# Design review: a minibinder for an addiction module antidote protein

The target is an addiction module antidote protein from Alphaproteobacteria.

Target sequence: MSNKIELTTFDAVEAAKDPAVQIELLNMAWEDGNSEAITHALSVIAKARGMSATAEEAGITRPALYKALSEKGNPSLSSLLGIMRALGVKADFHLA

Starting binder sequence: SIRRIIKALYYPVMLIIAVLKVIIERLKASGDEEEKKFIKKFKKLKEKAEEIKKELKEMLENN

Backbone model:
Amino acid sequence: MSNKIELTTFDAVEAAKDPAVQIELLNMAWEDGNSEAITHALSVIAKARGMSATAEEAGITRPALYKALSEKGNPSLSSLLGIMRALGVKADFHLA
Amino acid sequence: SIRRIIKALYYPVMLIIAVLKVIIERLKASGDEEEKKFIKKFKKLKEKAEEIKKELKEMLENN
Repeated sequence: MSNKIELTTFDAVEAAKDPAVQIELLNMAWEDGNSEAITHALSVIAKARGMSATAEEAGITRPALYKALSEKGNPSLSSLLGIMRALGVKADFHLA
Repeated sequence: SIRRIIKALYYPVMLIIAVLKVIIERLKASGDEEEKKFIKKFKKLKEKAEEIKKELKEMLENN
């Protein structure tokens, strides 16, 4: 199983549960520099790992997490960093 | 609205690209030489998906 790709019916929800896919998606969103893409990527990760657990770990309410990661969400920098920490992700930066 | 439709395509395309990147990396690490022959094909698919994403992003900027 380790090095082979198994062919099965594609399931976007199951694909989003793969940590490697999650990180690629978030990195792509960050590189775009689009806040909506970043919050969307984080919502995919949070839903895959559990919205309630993410909110608790981030120190915010579940409705606040949903709002922060919504289409029109604009979380503060501190909220964004707290959500990323709760999801176990951190940003590394380098010169383009 | 047309913006919603474009977004409904844009975000799945982003997911597809992420999956393709992971597939390519796992094929590179594979010990199966027959599977490694697909790396070039998946790279071409990724490039096409990236072009689609770029077009969708431009459509969002114009609407």

All structures described here, and every gain, loss or lack of change in affinity, are computational estimates rather than measurements.

## Design 1: K7N/R26Y/D32W

The mutations K7N/R26Y/D32W sharply decreased predicted affinity relative to the starting binder, which served as the first template. All three replaced charged residues that had paired with the target. K7, in the binder's first helix, had formed salt bridges with target E36 and E71, whereas the shorter, neutral asparagine only grazed E36. Farther along that helix, R26 had paired with target D18, and the binder's loop residue D32 had paired with target K4. Neither aromatic replacement found a steady contact. A new salt bridge from binder R3 to target E36 apparently could not offset these losses, and the mutations were dropped.

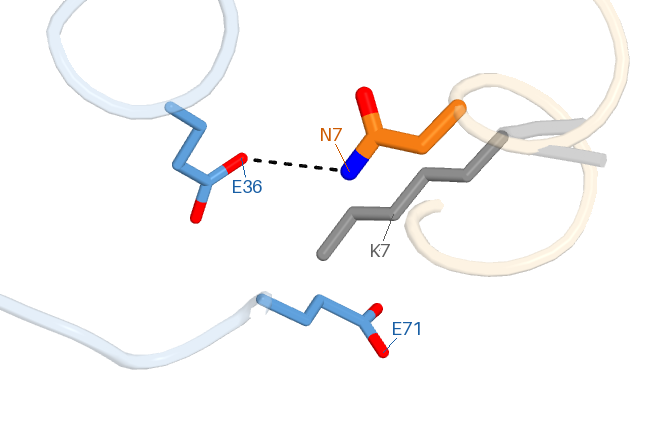
K7N near target E36 and E71, with the old side chain in gray, the new one in orange and target residues in blue. The close-ups each come from a single predicted structure, whose polar contacts are dashed; a bond that most other predictions lack is treated as absent in the text.

## Design 2: S30P/K53P

S30P/K53P was predicted to be neutral, and the template was retained. Loop position 30 made no lasting target contact as serine or proline. In the second helix, K53P removed a salt bridge to target D32. Binder K7 also lost its salt bridges, and binder Y10 its hydrogen bond to target D32. The contacts do not explain why these losses, or a proline within a helix, cost so little.

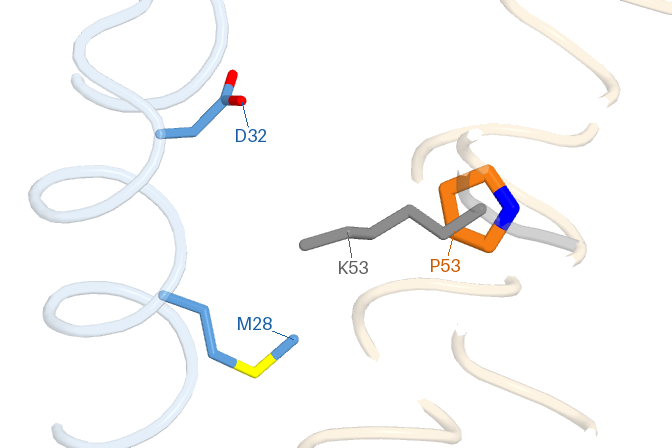
K53P shown with target M28 and D32.

## Design 3: A18Y/K21R/R26L

With A18Y/K21R/R26L, the binder came out far behind in the prediction. No reliable bound arrangement emerged, so only the template's contacts offered clues. Binder A18 had sat against target E24 and L25, where a tyrosine ring may have been too bulky. K21R preserved the charge that had paired with target E24, while R26L removed the charge facing target D18. Crowding at position 18 was a plausible cause, but it was not tested alone. None of the mutations was kept.

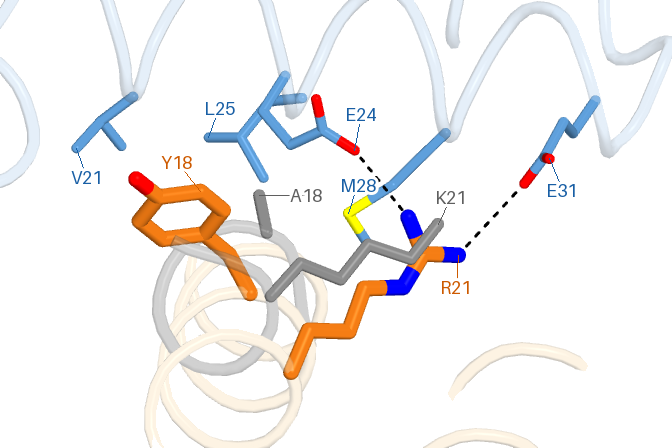
A18Y and K21R shown with target V21, E24, L25, M28 and E31.

## Design 4: Y11N/K21M/A29V

Y11N/K21M/A29V was predicted to be strongly deleterious and was discarded. Binder Y11 had rested on target A37 and H40, but the smaller asparagine reached only H40. Methionine at position 21 still lay against target E24, though it could not form the lysine's salt bridge. Position 29 stayed clear of the target, and binder K7 lost its pairing with target E71. Reduced aromatic packing and weaker charge complementarity probably both contributed.

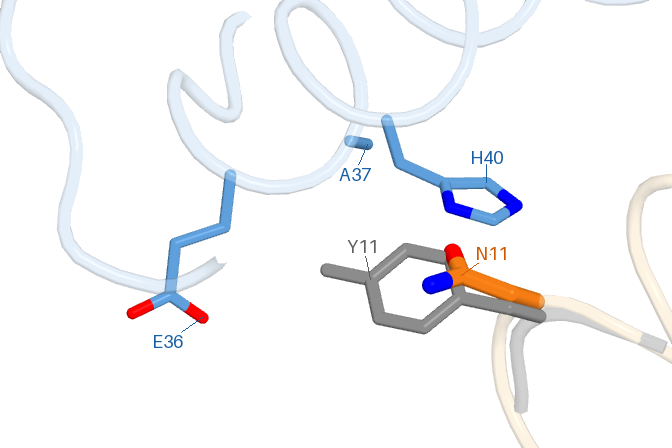
Y11N shown with target E36, A37 and H40.

## Design 5: Y11W/L15I/E35Q

Predicted affinity was essentially unchanged by Y11W/L15I/E35Q. The tryptophan traded target A37 for L25, A41 and V44, while staying against H40 and forming a hydrogen bond to it. Isoleucine at position 15 kept target A12 and added F10 and L25. On the other side of the balance, E35Q gave up contact with target K4, and binder M14 lost target L25. The site appeared to accommodate a larger aromatic at position 11, but the broader packing brought no net gain, and the template stayed.

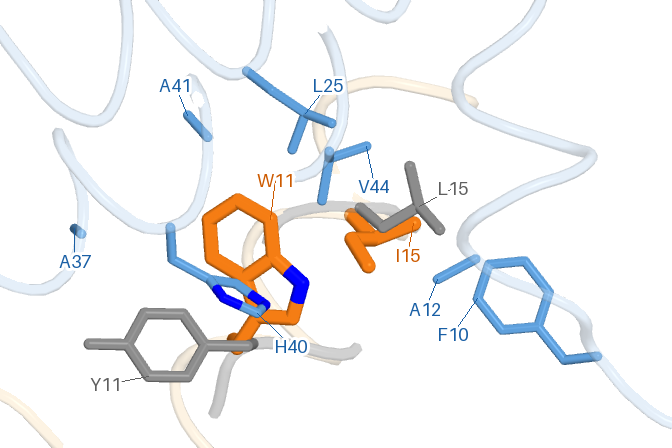
Y11W and L15I among target F10, A12, L25, A37, H40, A41 and V44.

## Design 6: M14F/A29L/K53R

M14F/A29L/K53R was expected to reduce affinity and was not carried forward. Binder M14 had nestled against target L25, M28 and A29. Phenylalanine kept these neighbors and also reached target D32. Arginine at position 53 preserved the salt bridge to that aspartate, and binder position 29 remained out of contact. No lost interaction accounted for the result. A rigid ring may have fitted this patch less well than flexible methionine, particularly beside a carboxylate.

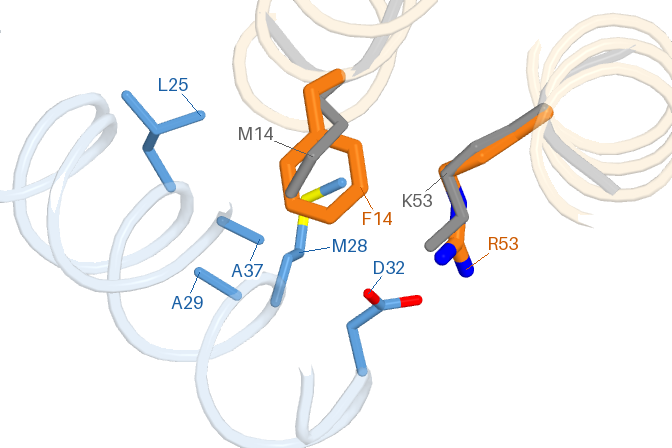
M14F and K53R shown with target L25, M28, A29, D32 and A37.

## Design 7: R3Y/E25R/F42H

R3Y/E25R/F42H increased predicted affinity, and this design became the template. E25, in the first helix, had made no steady target contact. Arginine reversed its charge and formed a salt bridge with target E24, already the partner of binder K21. Positions 3 and 42 had no stable contact before or after. Replacing an acid with a base beside an acidic target residue was the most evident explanation, although the other mutations could have contributed indirectly.

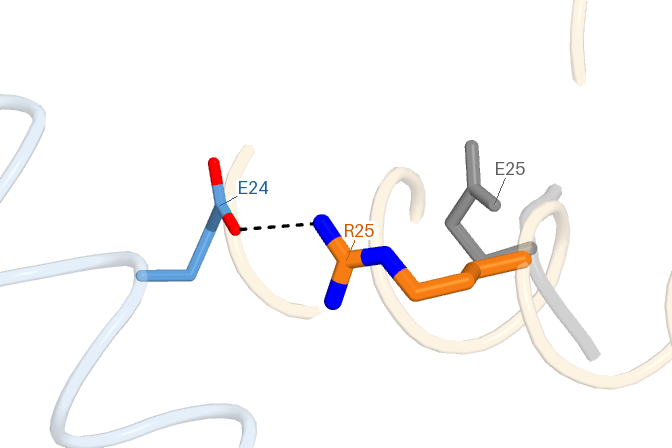
E25R beside target E24.

## Design 8: I23L/R25K

The conservative pair I23L/R25K came out behind the new template in the prediction. Lysine kept the salt bridge to target E24, and neither isoleucine nor leucine at position 23 engaged the target steadily. The contacts therefore left the decline unexplained. Arginine's broad guanidinium group may have suited the glutamate better, or leucine may have altered the binder's own packing. I23 and R25 were retained.

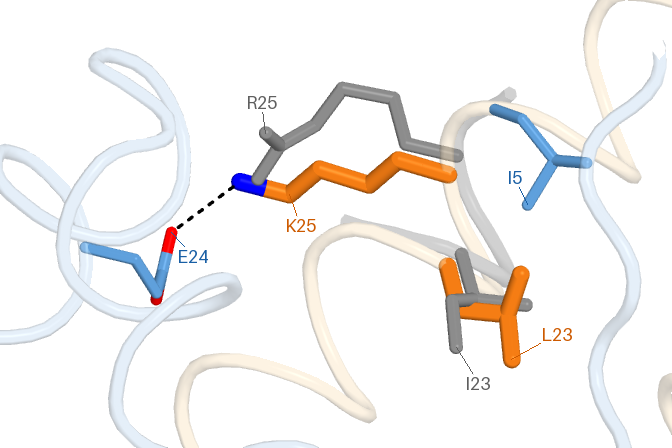
R25K and I23L shown with target I5 and E24.

## Design 9: L15A/A18G/L27I

Predicted affinity fell steeply with L15A/A18G/L27I, and the binder could not be placed on the target with confidence. In the template, L15 had touched target A12, A18 had touched target E24 and L25, and L27 had made no steady contact. Trimming positions 15 and 18 removed nonpolar surface from the middle of the binding helix, and glycine also tends to destabilize helices. Together with design 3, this suggested a narrow size preference at position 18, though both designs carried other mutations. The template was unchanged.

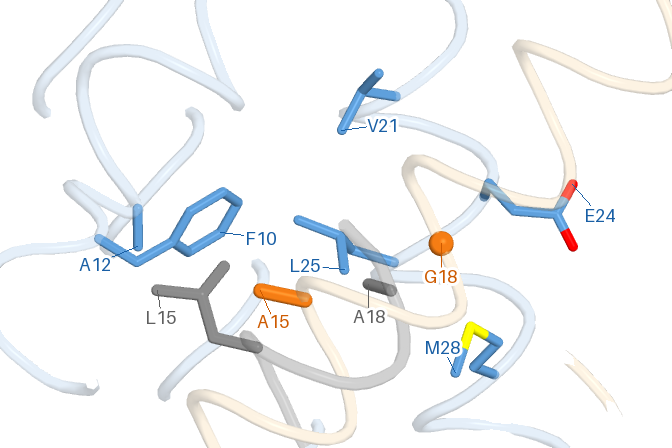
A18G and L15A shown with target F10, A12, V21, E24, L25 and M28.

## Design 10: V13S/V19A

V13S/V19A was predicted to be deleterious and was set aside. Alanine at position 19 maintained the valine's contacts with target F10 and V21, and position 13 faced no steady target partner in either form. Elsewhere, binder M14 lost target L25, and binder K53 lost its salt bridge to target D32. A polar serine at position 13 may have weakened the binder's internal packing, but this design alone could not separate the mutations.

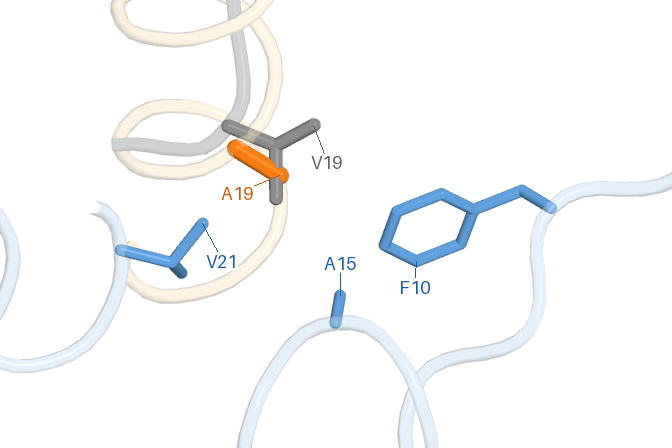
V19A shown with target F10, A15 and V21.

## Design 11: K7N/Y10H

K7N/Y10H was expected to reduce affinity substantially, so the template stood. As in design 1, asparagine forfeited the salt bridges to target E36 and E71. Histidine, shorter than tyrosine, only brushed target D32 where Y10 had formed a hydrogen bond. Binder K57 also lost a salt bridge to that aspartate, while binder Y11 gained contact with target E36. Long polar side chains seemed suited to this acidic region, although design 2 had lost similar bonds without a predicted penalty.

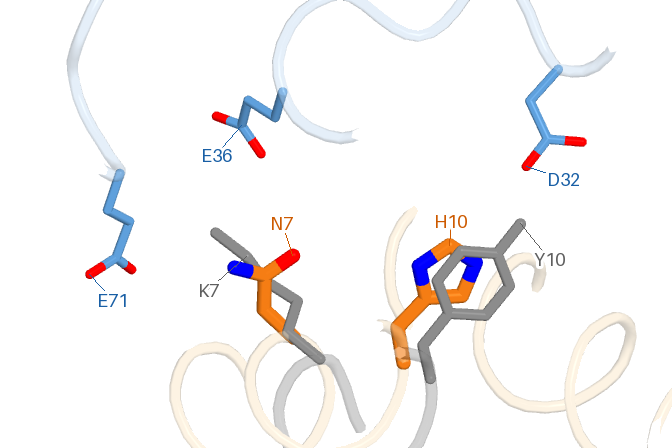
K7N and Y10H shown with target D32, E36 and E71.

## Design 12: V19A/E51N

V19A/E51N came out ahead in the prediction and was adopted as the template. A19 again kept target F10 and V21, while position 51, in the second helix, remained away from the interface. Binder Y11 gained target E36, and binder L15 gained target A16. The smaller residue may have let the helix settle differently, and removing a negative charge may have suited the acidic site. Because V19A also appeared in design 10, its outcome evidently depended on the accompanying mutation, which cast further suspicion on V13S.

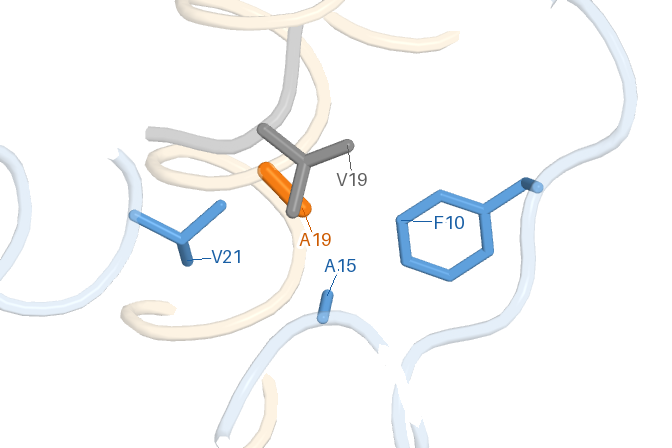
V19A beside target F10, A15 and V21.

## Design 13: E35D/F38M/H42Y

E35D/F38M/H42Y had no appreciable effect on predicted affinity and was not adopted. All three positions lay in the second helix. F38 had rested on target T8, H42 had grazed the same residue, and E35 had lightly touched target K4 and L7. None of the replacements held a steady contact, suggesting that these interactions near the target's N-terminus contributed little.

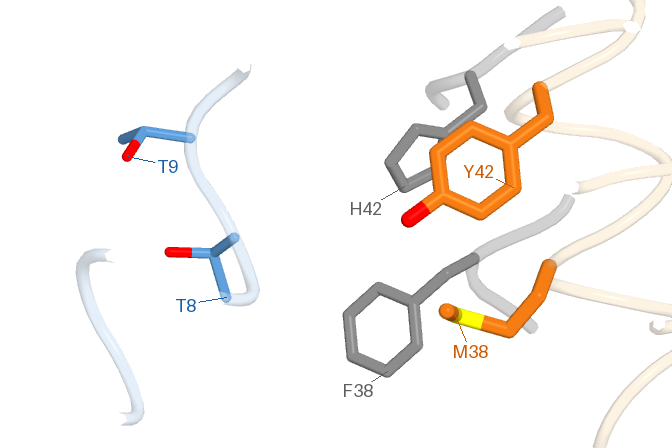
H42Y and F38M shown with target T8 and T9.

## Design 14: I23T/K40P

I23T/K40P came out level with the template in the prediction, and the template was kept. Threonine lost the isoleucine's glancing contact with target L7. Position 40, in the second helix, did not engage the target as lysine or proline. The salt bridge between binder K57 and target D32 also disappeared, so it seemed dispensable.

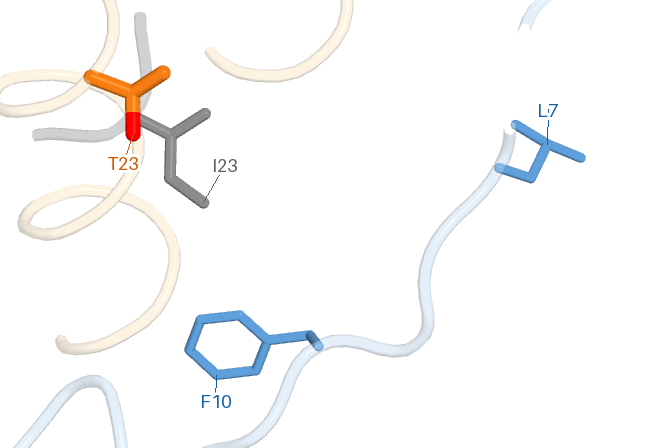
I23T shown with target L7 and F10.

## Design 15: L27N/F38M

A large decrease in predicted affinity followed L27N/F38M, and both mutations were dropped. N27 skimmed target L7, where leucine had made no steady contact, and position 38 exchanged target T8 for L7. These modest changes did not explain the size of the decline. Since F38M had been tolerated in design 13, L27N was the likelier cause, alone or in combination. Asparagine is polar and a poor helix former, and it may have disturbed the binder's fold.

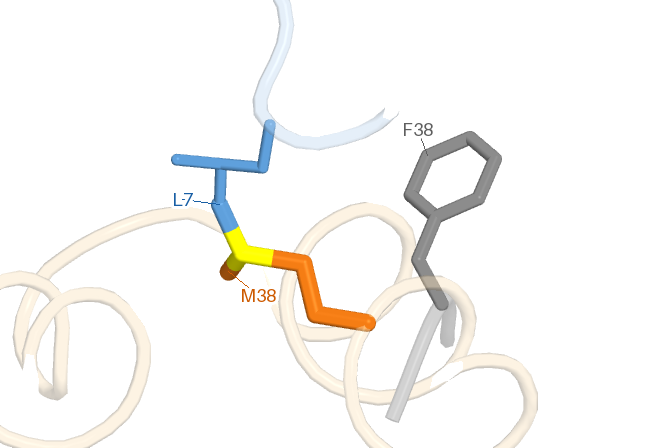
F38M near target L7, with the previous binder superimposed on the new pose.

## Design 16: A19Y/E35Y/F38L

A19Y/E35Y/F38L was predicted to be deleterious and did not replace the template. Tyrosine at position 19 kept target F10 and V21 and added A15, while Y35 and L38 lost their predecessors' contacts near the target's N-terminus. The binder shifted on the target: its L15 gained target F10, but its Y11 lost E36 and its M14 lost L25 and A29. The bulky ring at position 19 may have levered the helix away from those contacts.

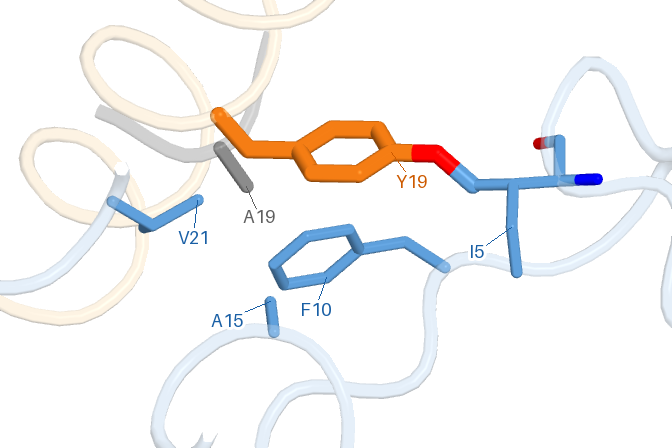
A19Y shown with target I5, F10, A15 and V21.

## Design 17: P12L/K40P/A49V

P12L/K40P/A49V was expected to enhance affinity, and it became the template. P12 had made no steady contact, whereas leucine lightly touched target F10 and A12. Positions 40 and 49 stayed off the interface. Binder R4 gained a salt bridge to target E71 and binder L15 gained target F10, while binder K57 lost target D32. Proline lacks a backbone amide hydrogen, so replacing it may have regularized the binding helix. K40P had been part of the neutral design 14, making P12L or A49V the likelier source of the gain.

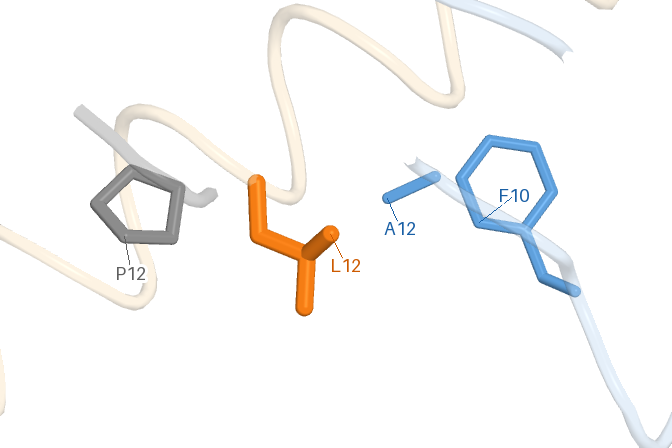
P12L shown with target F10 and A12.

## Design 18: R4Y/L15P/I16L

Predicted affinity decreased with R4Y/L15P/I16L, and the mutations were not kept. Tyrosine at position 4 only grazed target E71, replacing the arginine's salt bridge. P15 kept target F10 and A12 but exchanged A15 for L25, and position 16 stayed against F10. Binder A19 lost both target F10 and V21, consistent with proline distorting the helix one turn earlier. The lost charge pair may have added to the cost.

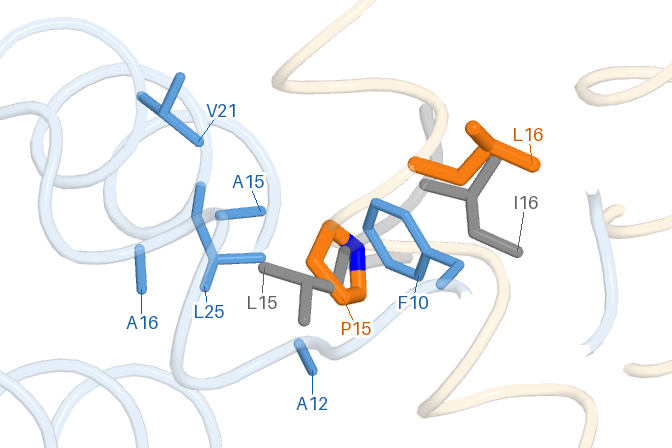
L15P and I16L among target F10, A12, A15, A16, V21 and L25.

## The final design

Design 17 was the best overall, carrying R3Y/P12L/V19A/E25R/K40P/F42H/A49V/E51N. It came out far ahead of the starting binder in the prediction, and its interface was modelled with confidence.

Final binder sequence: SIYRIIKALYYLVMLIIAALKVIIRRLKASGDEEEKKFIPKHKKLKEKVENIKKELKEMLENN

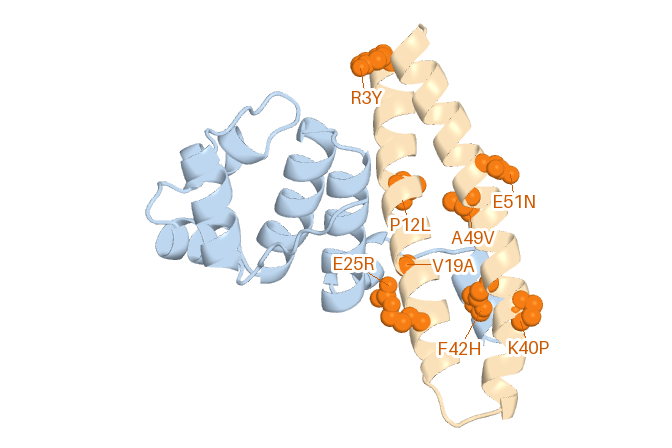
The final complex, with the target in pale blue, the binder in pale orange and side chains that differ from the start as orange spheres.

## What the predictions favor

The predictions favored a regular first helix with a nonpolar center. Binder position 11 suited a large aromatic against target H40, and position 14 suited methionine against target L25, M28 and A29. Aliphatic residues at 15 and 16 covered target F10, while I17 met target M28 and V22 met target A20 and V21. Alanine fitted at 18, against target E24 and L25, and at 19, against target F10 and V21.

Around that center, the predictions favored basic residues facing the target's acids: R4 and K7 toward E71, K7 also toward E36, K21 and R25 toward E24, and R26 toward D18. Binder Y10 supplied a hydrogen bond to target D32. Second-helix contacts with target D32 and T8 appeared more expendable.

The changes to avoid, all inferred from combined mutations, were removing those first-helix charges, placing aromatic rings at 14, 18 or 19, shrinking 11, 15 or 18, and putting proline in the binding stretch of the first helix. Polar replacements at 13 and 27 also accompanied lower predicted affinity, so hydrophobic residues that never steadily touched the target may still have mattered to the binder's fold.